# A Minibinder on the Surface of a Hydrogenase Maturation Protease

The surface covered by the binder is largely greasy, with a few polar and charged residues set among the hydrophobic ones. It belongs to a hydrogenase maturation protease from Myxococcota, one of a family of enzymes that trim hydrogenase precursors during maturation.

Target sequence: MDVVVRVIAIGQRAAGDDGVGPAVLDALRAQGTGEGVDLCEVNEPSALLPLLEDARRVILVDAALGGGGGVGTVHVLAEETLDVRDIAPISTHGLTVGQVLGLARALAPDKVCRDISIVAVSVERPACLAYGLSPEALAAVPRAAEAVRNLVAGAS

The target helix residues from V97 to L107 are not all alike: V97, L101, L103, A106 and L107 offer hydrophobic side chains, while Q99 is polar and R105 charged. Loop residue L95 lies in the same site, and S46, A47, L49 and P50 form a further contact area. A separate patch combines A64, L82, I87, V97 and A120 with the acidic D62. More acids, E53, E79 and D83, offer partners for positive charge.

The binder is a 68-residue minibinder with five strands.

Starting design: QRFGLKFGDVRILSVEQISDDERLYTVEIQGQLFRLRIRENGDEREYILYSASGDPDDYVVEITRRIR

Co-folded model of the target and the binder:
Amino acid sequence: MDVVVRVIAIGQRAAGDDGVGPAVLDALRAQGTGEGVDLCEVNEPSALLPLLEDARRVILVDAALGGGGGVGTVHVLAEETLDVRDIAPISTHGLTVGQVLGLARALAPDKVCRDISIVAVSVERPACLAYGLSPEALAAVPRAAEAVRNLVAGAS
Amino acid sequence: QRFGLKFGDVRILSVEQISDDERLYTVEIQGQLFRLRIRENGDEREYILYSASGDPDDYVVEITRRIR
Repeated sequence: MDVVVRVIAIGQRAAGDDGVGPAVLDALRAQGTGEGVDLCEVNEPSALLPLLEDARRVILVDAALGGGGGVGTVHVLAEETLDVRDIAPISTHGLTVGQVLGLARALAPDKVCRDISIVAVSVERPACLAYGLSPEALAAVPRAAEAVRNLVAGAS
Repeated sequence: QRFGLKFGDVRILSVEQISDDERLYTVEIQGQLFRLRIRENGDEREYILYSASGDPDDYVVEITRRIR
């Protein structure tokens, strides 16, 4: 009945490595998830606003630029440490994930989940259109899915 | 260019009650002003975010979510 963990993938499946978050979600669905795990997909950060409530833990899955360790590196970030990492979203008009989180907490501080983590996969902006995930992003999917599963297990 | 915003980088500057089911917020996010309209409509909640600069071509995002 109640959602224990909500996993929210952010990205556009048709936009190269911006589809890595959704691909991680597909891997989680294929392996199955435990009771109380809600899997959601959104194509841009503002759509998170209604999804940050009514869960004990929220795990965001997104592509990022930078962060050290090279393309395909999986980073597990707590919300409160985001401003100390040199990790950027793939370019978009509109709000970033961090801006949306800040907005949500300003609007409804008593309702927004207190335990938000981000699983970020480092990618590179392609110089030209690429179909599907780059080899590095594709290889990162099982590692990112494992990171999500570890966070889910820690929530119980 | 970071994921992170320090808490406190978002400020609610004003709240206007448009109707029993609708509020209009003016918010500042990293020094930039936005308007956020939140409308309850039956089982749905609608969020409309746009720039408060007065330029109608600035970002507009519309999100509707079933809440029941």

F3, L5, K6 and F7 lie in the binder's N-terminal loop, and most of its other contacts come from the strands. Structures and outcomes alike are computed: a model's judgement of the interface, not an assay, decides each result. Every mutation below is made on the reference, the best design so far, which at first is the starting design.

## 1. I12V, V27S and Y59F

Consider I12V, V27S and Y59F together, which are predicted to worsen binding by a large margin. The reference stays. In it, strand residues I12 and V27 pack on the target's A106 and L103, and loop residue Y59 grazes H93 and G94. The variant's pose is too uncertain to give new contacts. Serine is small and polar, so it probably suits the greasy L103 poorly, though the three changes cannot be separated.

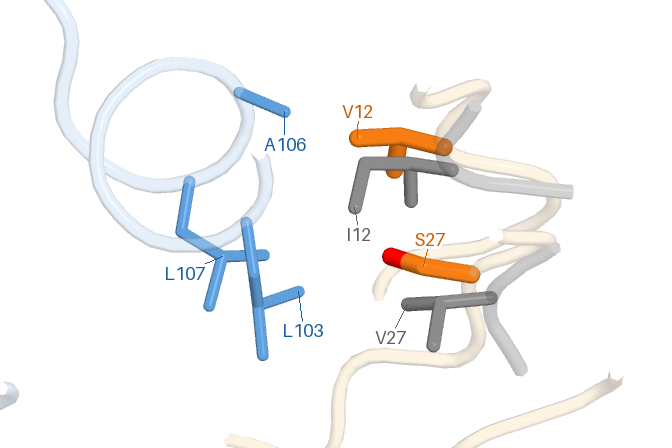
Close-up of I12V and V27S near target residues L103, A106 and L107, with the old side chains in gray, the new ones in orange and the target in blue. Only one of the repeated predictions is pictured each time, with dashes for its possible hydrogen bonds; the text follows the consensus of the predictions, so the two can differ.

## 2. I29V, L36Y and Y47R

Scored the I29V, L36Y and Y47R variant; the predicted verdict is strongly detrimental, and the reference is kept. Before the change, I29 packs on L95 and Q99, L36 on L103 and L107, and Y47 on L49 and P50, all on the target. The new contacts cannot be read reliably. One plausible cost is arginine's charge where an aromatic ring had met L49 and P50, but the shares of the three mutations remain unknown.

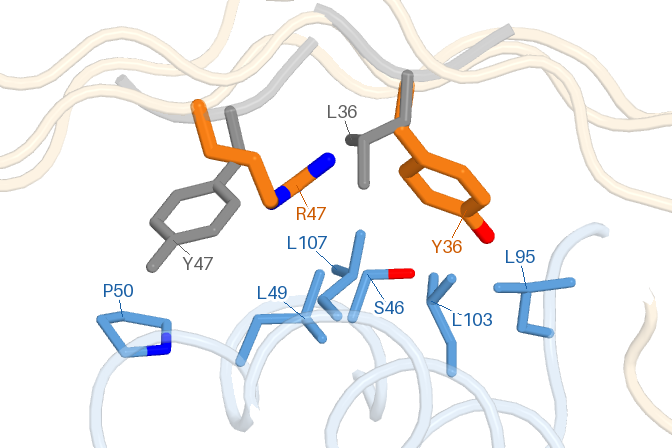
Close-up of Y47R and L36Y, with target residues S46, L49, P50, L95, L103 and L107.

## 3. V10T, I29M and I63A

Against the reference, the V10T, I29M and I63A variant is predicted to lose on affinity, so it is not carried forward. V10 on strand 1 packs on the target's G102 and L103, I29 on strand 2 meets L95 and Q99, and I63 on strand 5 covers S46, A47 and P50. The model does not settle where the replacements sit. Alanine is much smaller than isoleucine and may leave P50 less well covered; the trial does not isolate that effect.

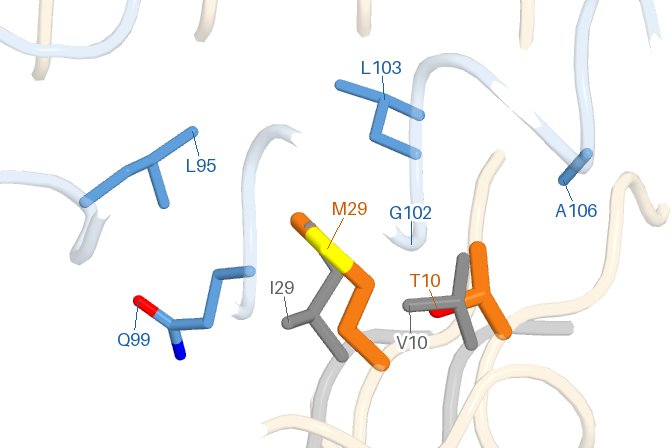
Close-up of V10T and I29M, with target residues L95, Q99, G102, L103 and A106.

## 4. F3Y, F7I and F34A

Should the binder carry F3Y, F7I and F34A, its affinity for the target is predicted to fall. The reference is unchanged. F3 packs on D62, A64, L82, I87, V97 and A120; Y3 gains a hydrogen bond to D62 but packs only on L82, I87 and V97. I7 keeps R105 and loses E79, while A34 loses F34's contact with L95. The whole pose also shifts. The loss of aromatic bulk at two positions may outweigh the new hydrogen bond.

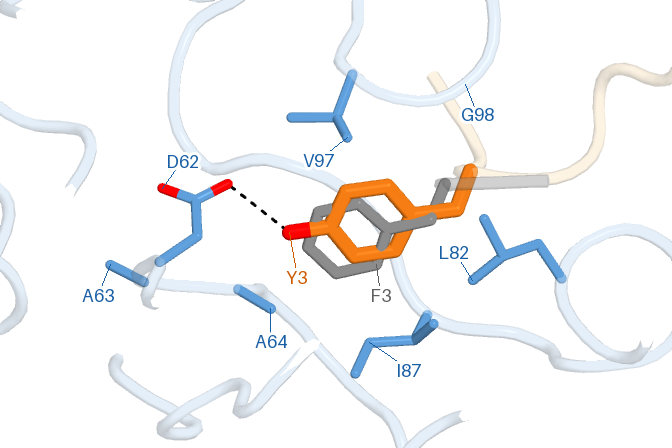
Close-up of F3Y, with target residues D62, A63, A64, L82, I87, V97 and G98.

## 5. F3S, I29S and Y47I

Consider F3S, I29S and Y47I, which together are predicted to worsen binding; the reference remains in place. The side chains being replaced are F3 on the patch around D62 and A120, I29 on L95 and Q99, and Y47 on L49 and P50. No dependable contacts are available for the variant. Two serines replace large hydrophobic groups, which probably reduces greasy packing, but their effect is mixed with that of Y47I.

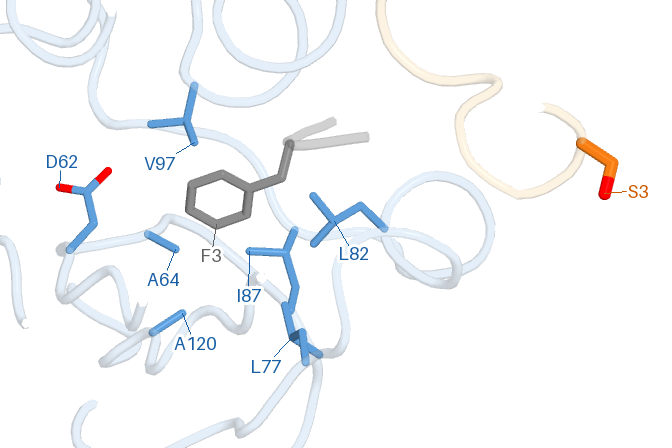
Close-up of F3S, with target residues D62, A64, L77, L82, I87, V97 and A120.

## 6. V10E

Scored the V10E variant; the predicted verdict is detrimental, and the reference stands. This mutation is made alone, so the loss belongs to it. V10 sits on strand 1 and packs on the target's G102 and L103. Where E10 settles is unclear, but a negative charge is likely a poor replacement for a small hydrophobic side chain beside L103.

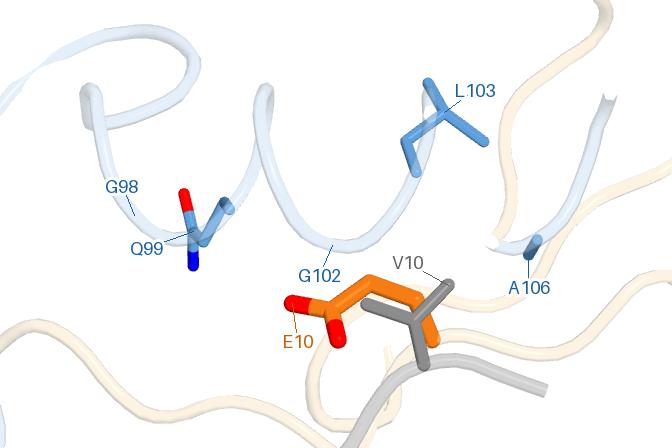
Close-up of V10E, with target residues G98, Q99, G102, L103 and A106.

## 7. F3T, I12Y and I29H

Against the reference, the F3T, I12Y and I29H variant is predicted to lose heavily on affinity, and it is set aside. In the reference, F3 fills the patch around A64, L82 and V97, I12 packs on A106, and I29 packs on L95 and Q99. The altered interface is not modelled with enough confidence to describe. Threonine and histidine are both more polar than the residues they replace, a likely handicap here, although the blame cannot be divided.

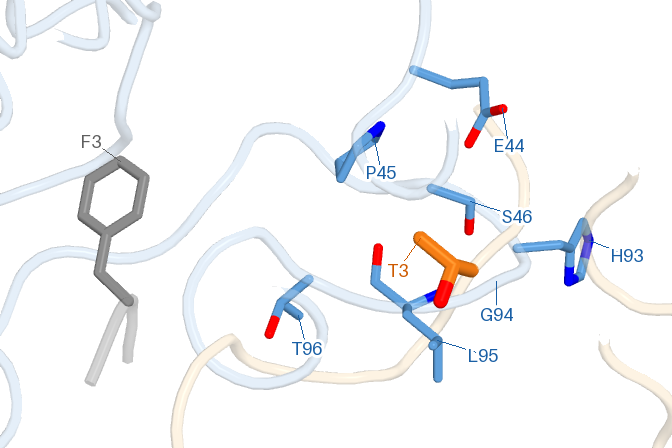
Close-up of F3T, with target residues E44, P45, S46, H93, G94, L95 and T96.

## 8. Y59V

Should the binder carry Y59V, its affinity for the target is predicted to hold steady. The reference is retained. Y59 is a loop residue that only grazes H93 and G94, and V59 has no lasting contact with the target. Elsewhere, I12 gains packing on L107 while F3 loses A120. The flat result probably reflects how little Y59 contributed to begin with.

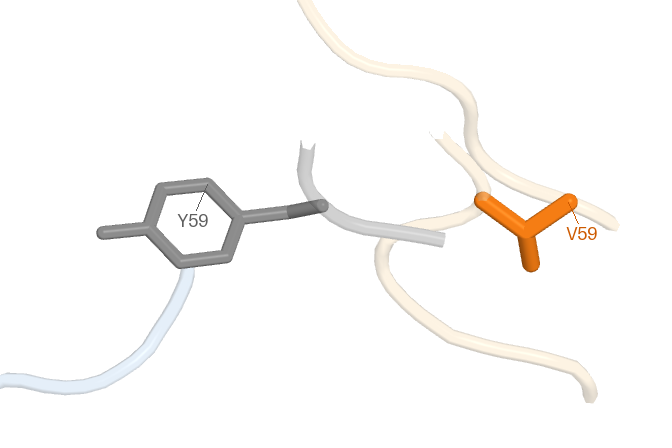
Close-up of Y59V, where no target residue is close enough to be drawn.

## 9. R2K, F3Q and V10T

Consider R2K, F3Q and V10T, which as a group are predicted to leave binding about as it was, so the reference does not change. R2 lightly touches target residues from R85 to T96, and K2 touches none steadily. Q3 gives up all of F3's packing. T10, however, keeps G102 and L103 and adds A106. In the shifted pose, I12 also reaches L107 and I29 reaches L103. These gains may offset the loss at position 3, but the contacts alone do not prove it.

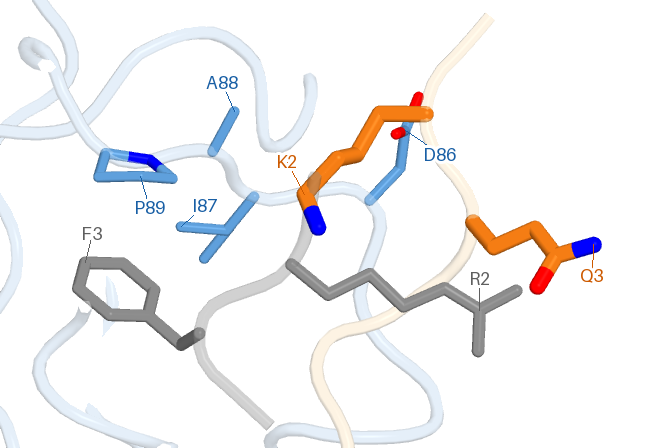
Close-up of F3Q and R2K, with target residues D86, I87, A88 and P89.

## 10. L5S, L36M and I63L

Scored the L5S, L36M and I63L variant; the predicted verdict is detrimental, and the reference is kept. L5 in the N-terminal loop packs on G98 and Q99, L36 on L103 and L107, and I63 on S46, A47 and P50. The replacement contacts are unresolved. L36M and I63L keep hydrophobic character, whereas L5S swaps a greasy side chain for a small polar one. That makes L5S a reasonable suspect, not a proven cause.

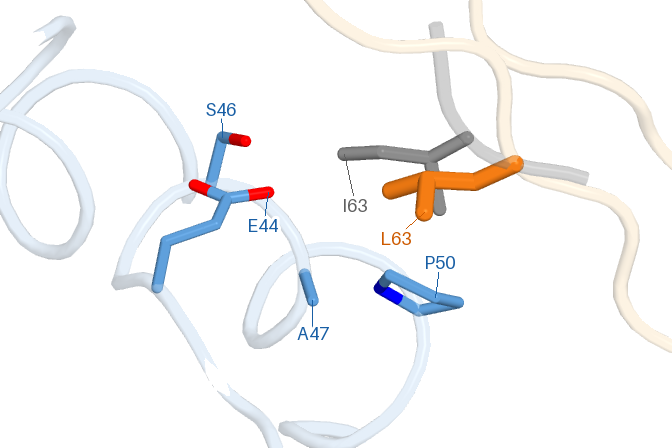
Close-up of I63L, with target residues E44, S46, A47 and P50.

## 11. Y47I

Against the reference, the Y47I variant is predicted to lose on affinity, and it is not adopted. The mutation stands alone, so position 47 accounts for the result. Y47 on strand 4 packs on the target's L49 and P50; the position of I47 is not predicted confidently. Isoleucine is still hydrophobic, so greasiness alone does not seem to be enough. The aromatic ring probably matters against this leucine and proline.

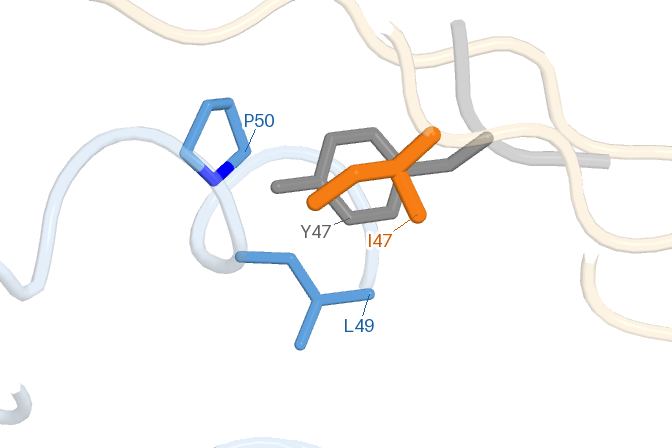
Close-up of Y47I, with target residues L49 and P50.

## 12. R2I, F3M and G4S

Should the binder carry R2I, F3M and G4S, its affinity for the target is predicted to stay about level. The reference remains. I2 packs on R85, M3 only grazes V84 and R85 after leaving F3's former patch, and S4 touches L82 and D83 as lightly as G4 did. The pose shifts, and L5 loses G98 and Q99. These contacts mostly suggest a loss, so they do not explain the level result.

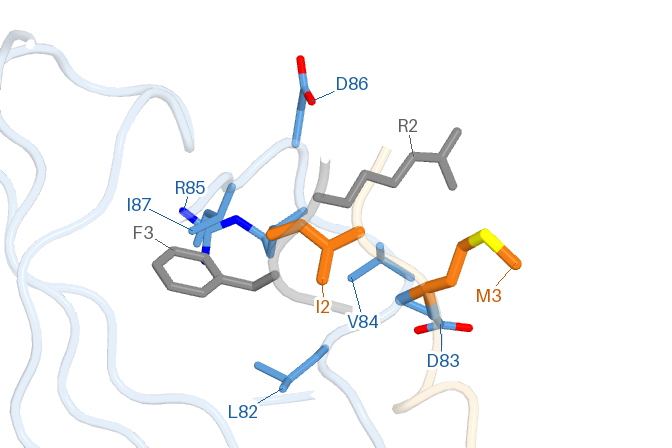
Close-up of F3M and R2I, with target residues L82, D83, V84, R85, D86 and I87.

## 13. R2F, R45D and R65W

Consider R2F, R45D and R65W, which together are predicted to worsen binding severely; the reference is unchanged. R45 on strand 4 forms a salt bridge with the target's E53, though it also lies near the like-charged K111. R65 packs on P50 and L51, and R2 makes only light contacts. The new arrangement is uncertain. R45D probably hurts by placing a negative charge near E53, but the other two mutations may contribute.

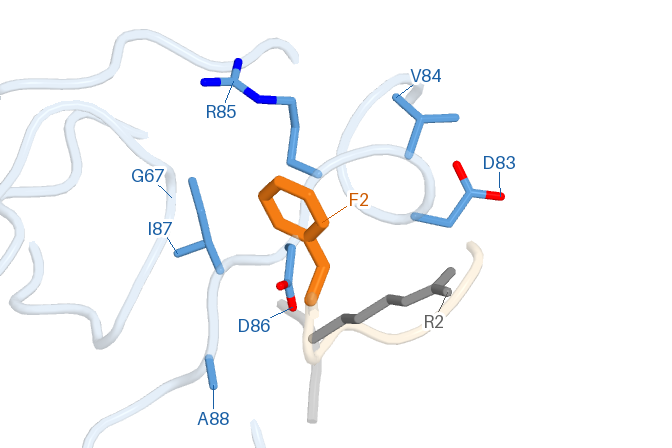
Close-up of R2F, with target residues G67, D83, V84, R85, D86, I87 and A88.

## 14. G8A, Q30E and V60I

Scored the G8A, Q30E and V60I variant; the predicted verdict is beneficial, and it becomes the new reference. G8 had no steady contact, whereas A8 packs on Q99 and its backbone hydrogen-bonds with the backbone of G98. E30 keeps the hydrogen bond to Q99 that Q30 made, and I60 just reaches G94. The pose shifts, costing F3 its A120 contact and L5 its contacts with G98 and Q99. The new contacts at position 8 may help, but the three mutations are not tested apart.

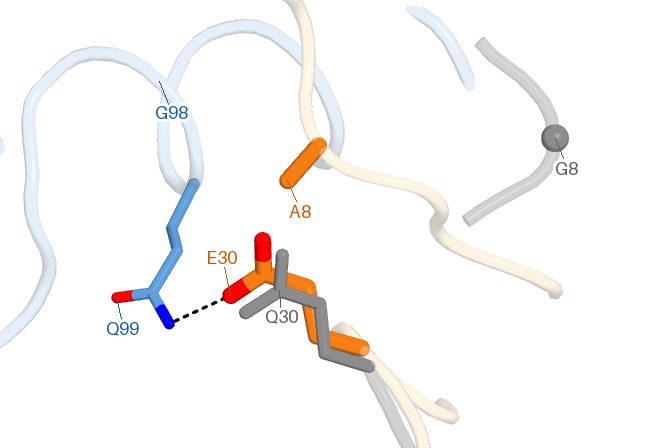
Close-up of G8A and Q30E, with target residues G98 and Q99.

## 15. L5F

Against the reference, the L5F variant is predicted to win on affinity, and it is carried forward. Since the previous step, L5 has packed on the target's L101 and I116, with a backbone hydrogen bond to A78. F5 keeps those contacts, adds packing on L77, A78, E79, S117 and I118, and gains a backbone hydrogen bond with E80. F7 also picks up I116. With only one mutation, the gain can be assigned to position 5, where the larger aromatic side chain probably covers more greasy surface.

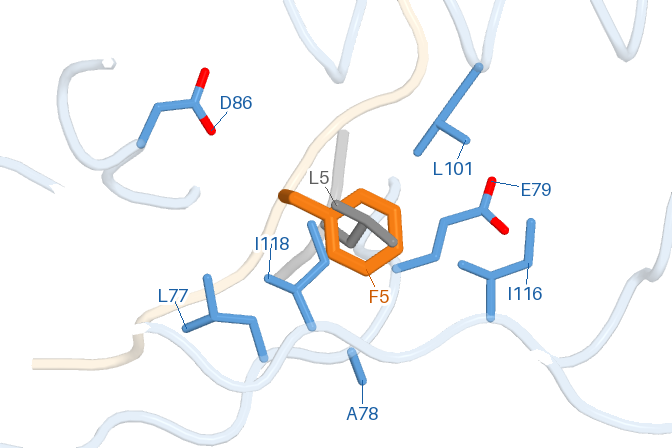
Close-up of L5F, with target residues L77, A78, E79, D86, L101, I116 and I118.

## 16. Q1S, N41T and V61A

Should the binder carry Q1S, N41T and V61A, its affinity for the target is predicted to rise. This variant becomes the reference. Positions 1 and 41 have no steady contact before or after, and A61 only brushes E44 and S46 where V61 packed on S46. The larger changes lie elsewhere: the pose shifts, F5 gains D62 and A64 but loses L77, G4 gains a backbone hydrogen bond with G98, and F3 loses G67 and I87. The mutated residues' own contacts do not explain the gain.

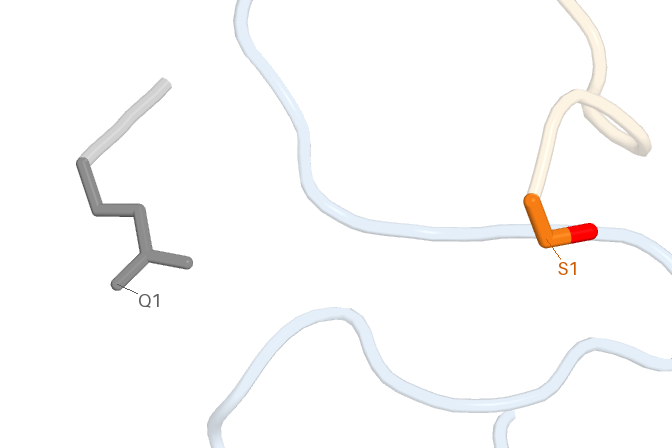
Close-up of Q1S, where no target residue is close enough to be drawn.

## 17. F3Y, K6G and F34Y

Consider F3Y, K6G and F34Y, which together are predicted to leave binding much the same; the reference is kept. F3 now only grazes A88, and Y3 only grazes I87. G6 gives up K6's salt bridge with D83, leaving light touches on L82, D83 and G98. Y34 still packs on L95, as F34 did, while G4 loses its backbone hydrogen bond with G98. Keeping an aromatic ring at position 34 may help to hold the result level.

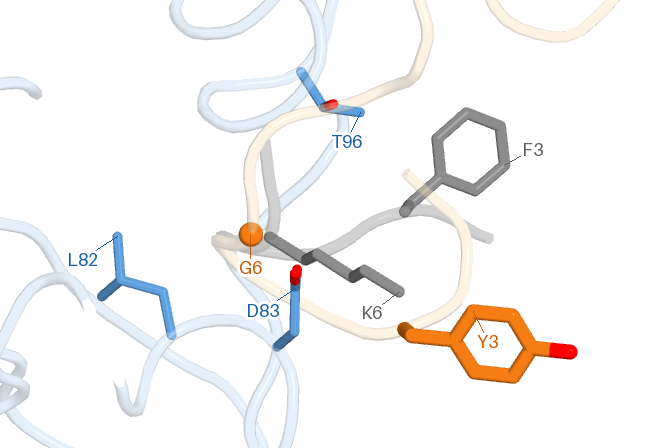
Close-up of K6G and F3Y, with target residues L82, D83 and T96.

## 18. Y47A

Scored the Y47A variant; the predicted verdict is strongly detrimental, and the reference stays. Y47 packs on L49 and P50, while A47 has no steady contact with the target. The pose shifts as well: F5 regains L77 and A78 but loses D62 and A64, and G4 loses its bond with G98. This single mutation removes the aromatic side chain, and the lost packing is the likely reason for the fall.

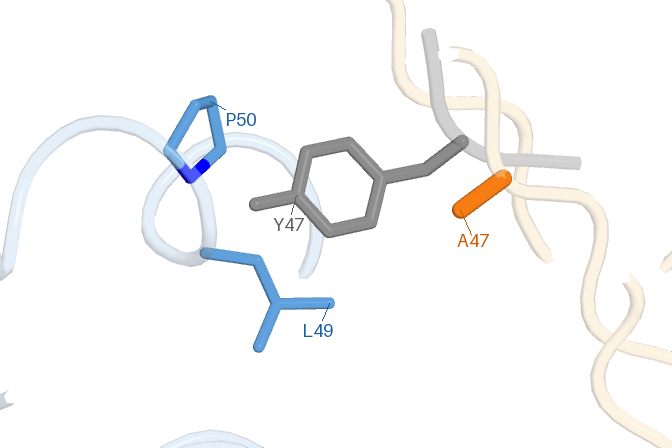
Close-up of Y47A, with target residues L49 and P50.

## 19. E30F, L36Q and L49K

Against the reference, the E30F, L36Q and L49K variant is predicted to lose on affinity by a wide margin, so it is not kept. E30 hydrogen-bonds to Q99, L36 packs on L103 and L107, and L49 on strand 4 packs on the target's L95. No trustworthy contacts emerge for the replacements. Polar glutamine and charged lysine are probably poor matches for these leucines, though E30F may share the blame.

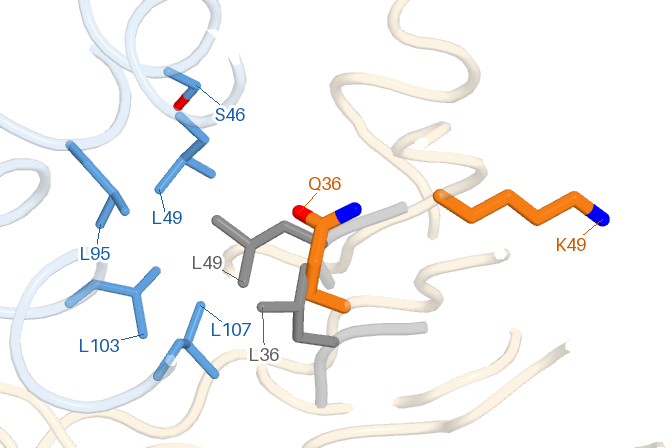
Close-up of L49K and L36Q, with target residues S46, L49, L95, L103 and L107.

## The resulting design

The best design overall is the reference reached at step 16. It carries Q1S, L5F, G8A, Q30E, N41T, V60I and V61A, and is predicted to bind far better than the starting design.

Final design: SRFGFKFADVRILSVEQISDDERLYTVEIEGQLFRLRIRETGDEREYILYSASGDPDDYIAEITRRIR

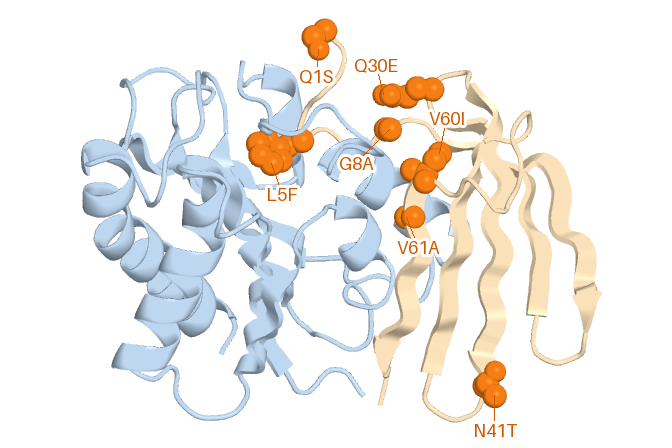
The whole final complex, with the target in pale blue, the binder in pale orange and the side chains that differ from the start as orange spheres.

## What this target wants from a binder

The predictions favor a large aromatic side chain at binder position 5. In the final model, F5 packs on D62, A64, L82, I87, V97 and A120, the patch F3 covers at the start, and also on A88, P89 and I118. Position 3 matters less once this has happened. Even in the starting design, F3Q and F3M occur in combinations that hold level, so a phenylalanine there does not look indispensable.

Position 47 gives the firmest lesson among the strands. Tyrosine packs on L49 and P50, and both isoleucine and alanine are predicted to be worse when tested alone. The predictions therefore favor keeping this aromatic residue.

Around L95, L103, A106 and L107, the model favors hydrophobic side chains from I12, V27, I29, L36 and L49. Every combination that alters one of them loses, but none isolates a single position. F34 also suits L95; tyrosine appears there in a level combination, alanine in a losing one. At position 10, a negative charge is best avoided, while threonine gives mixed results in company. I63 appears worth keeping against S46, A47 and P50, again without an isolated test.

Polar contacts seem to work best as specific additions to this packing. E30 bonds to Q99, and A8 bonds through its backbone to G98, although their separate value is unknown. R45 faces E53 and is sensibly kept positive, with the caution that R45D was tested only alongside other changes. The K6 salt bridge with D83 looks less critical, since a combination lacking it holds level. Overall, the predictions favor broad greasy contact, an aromatic residue at positions 5 and 47, and no stray polarity or charge against the leucines.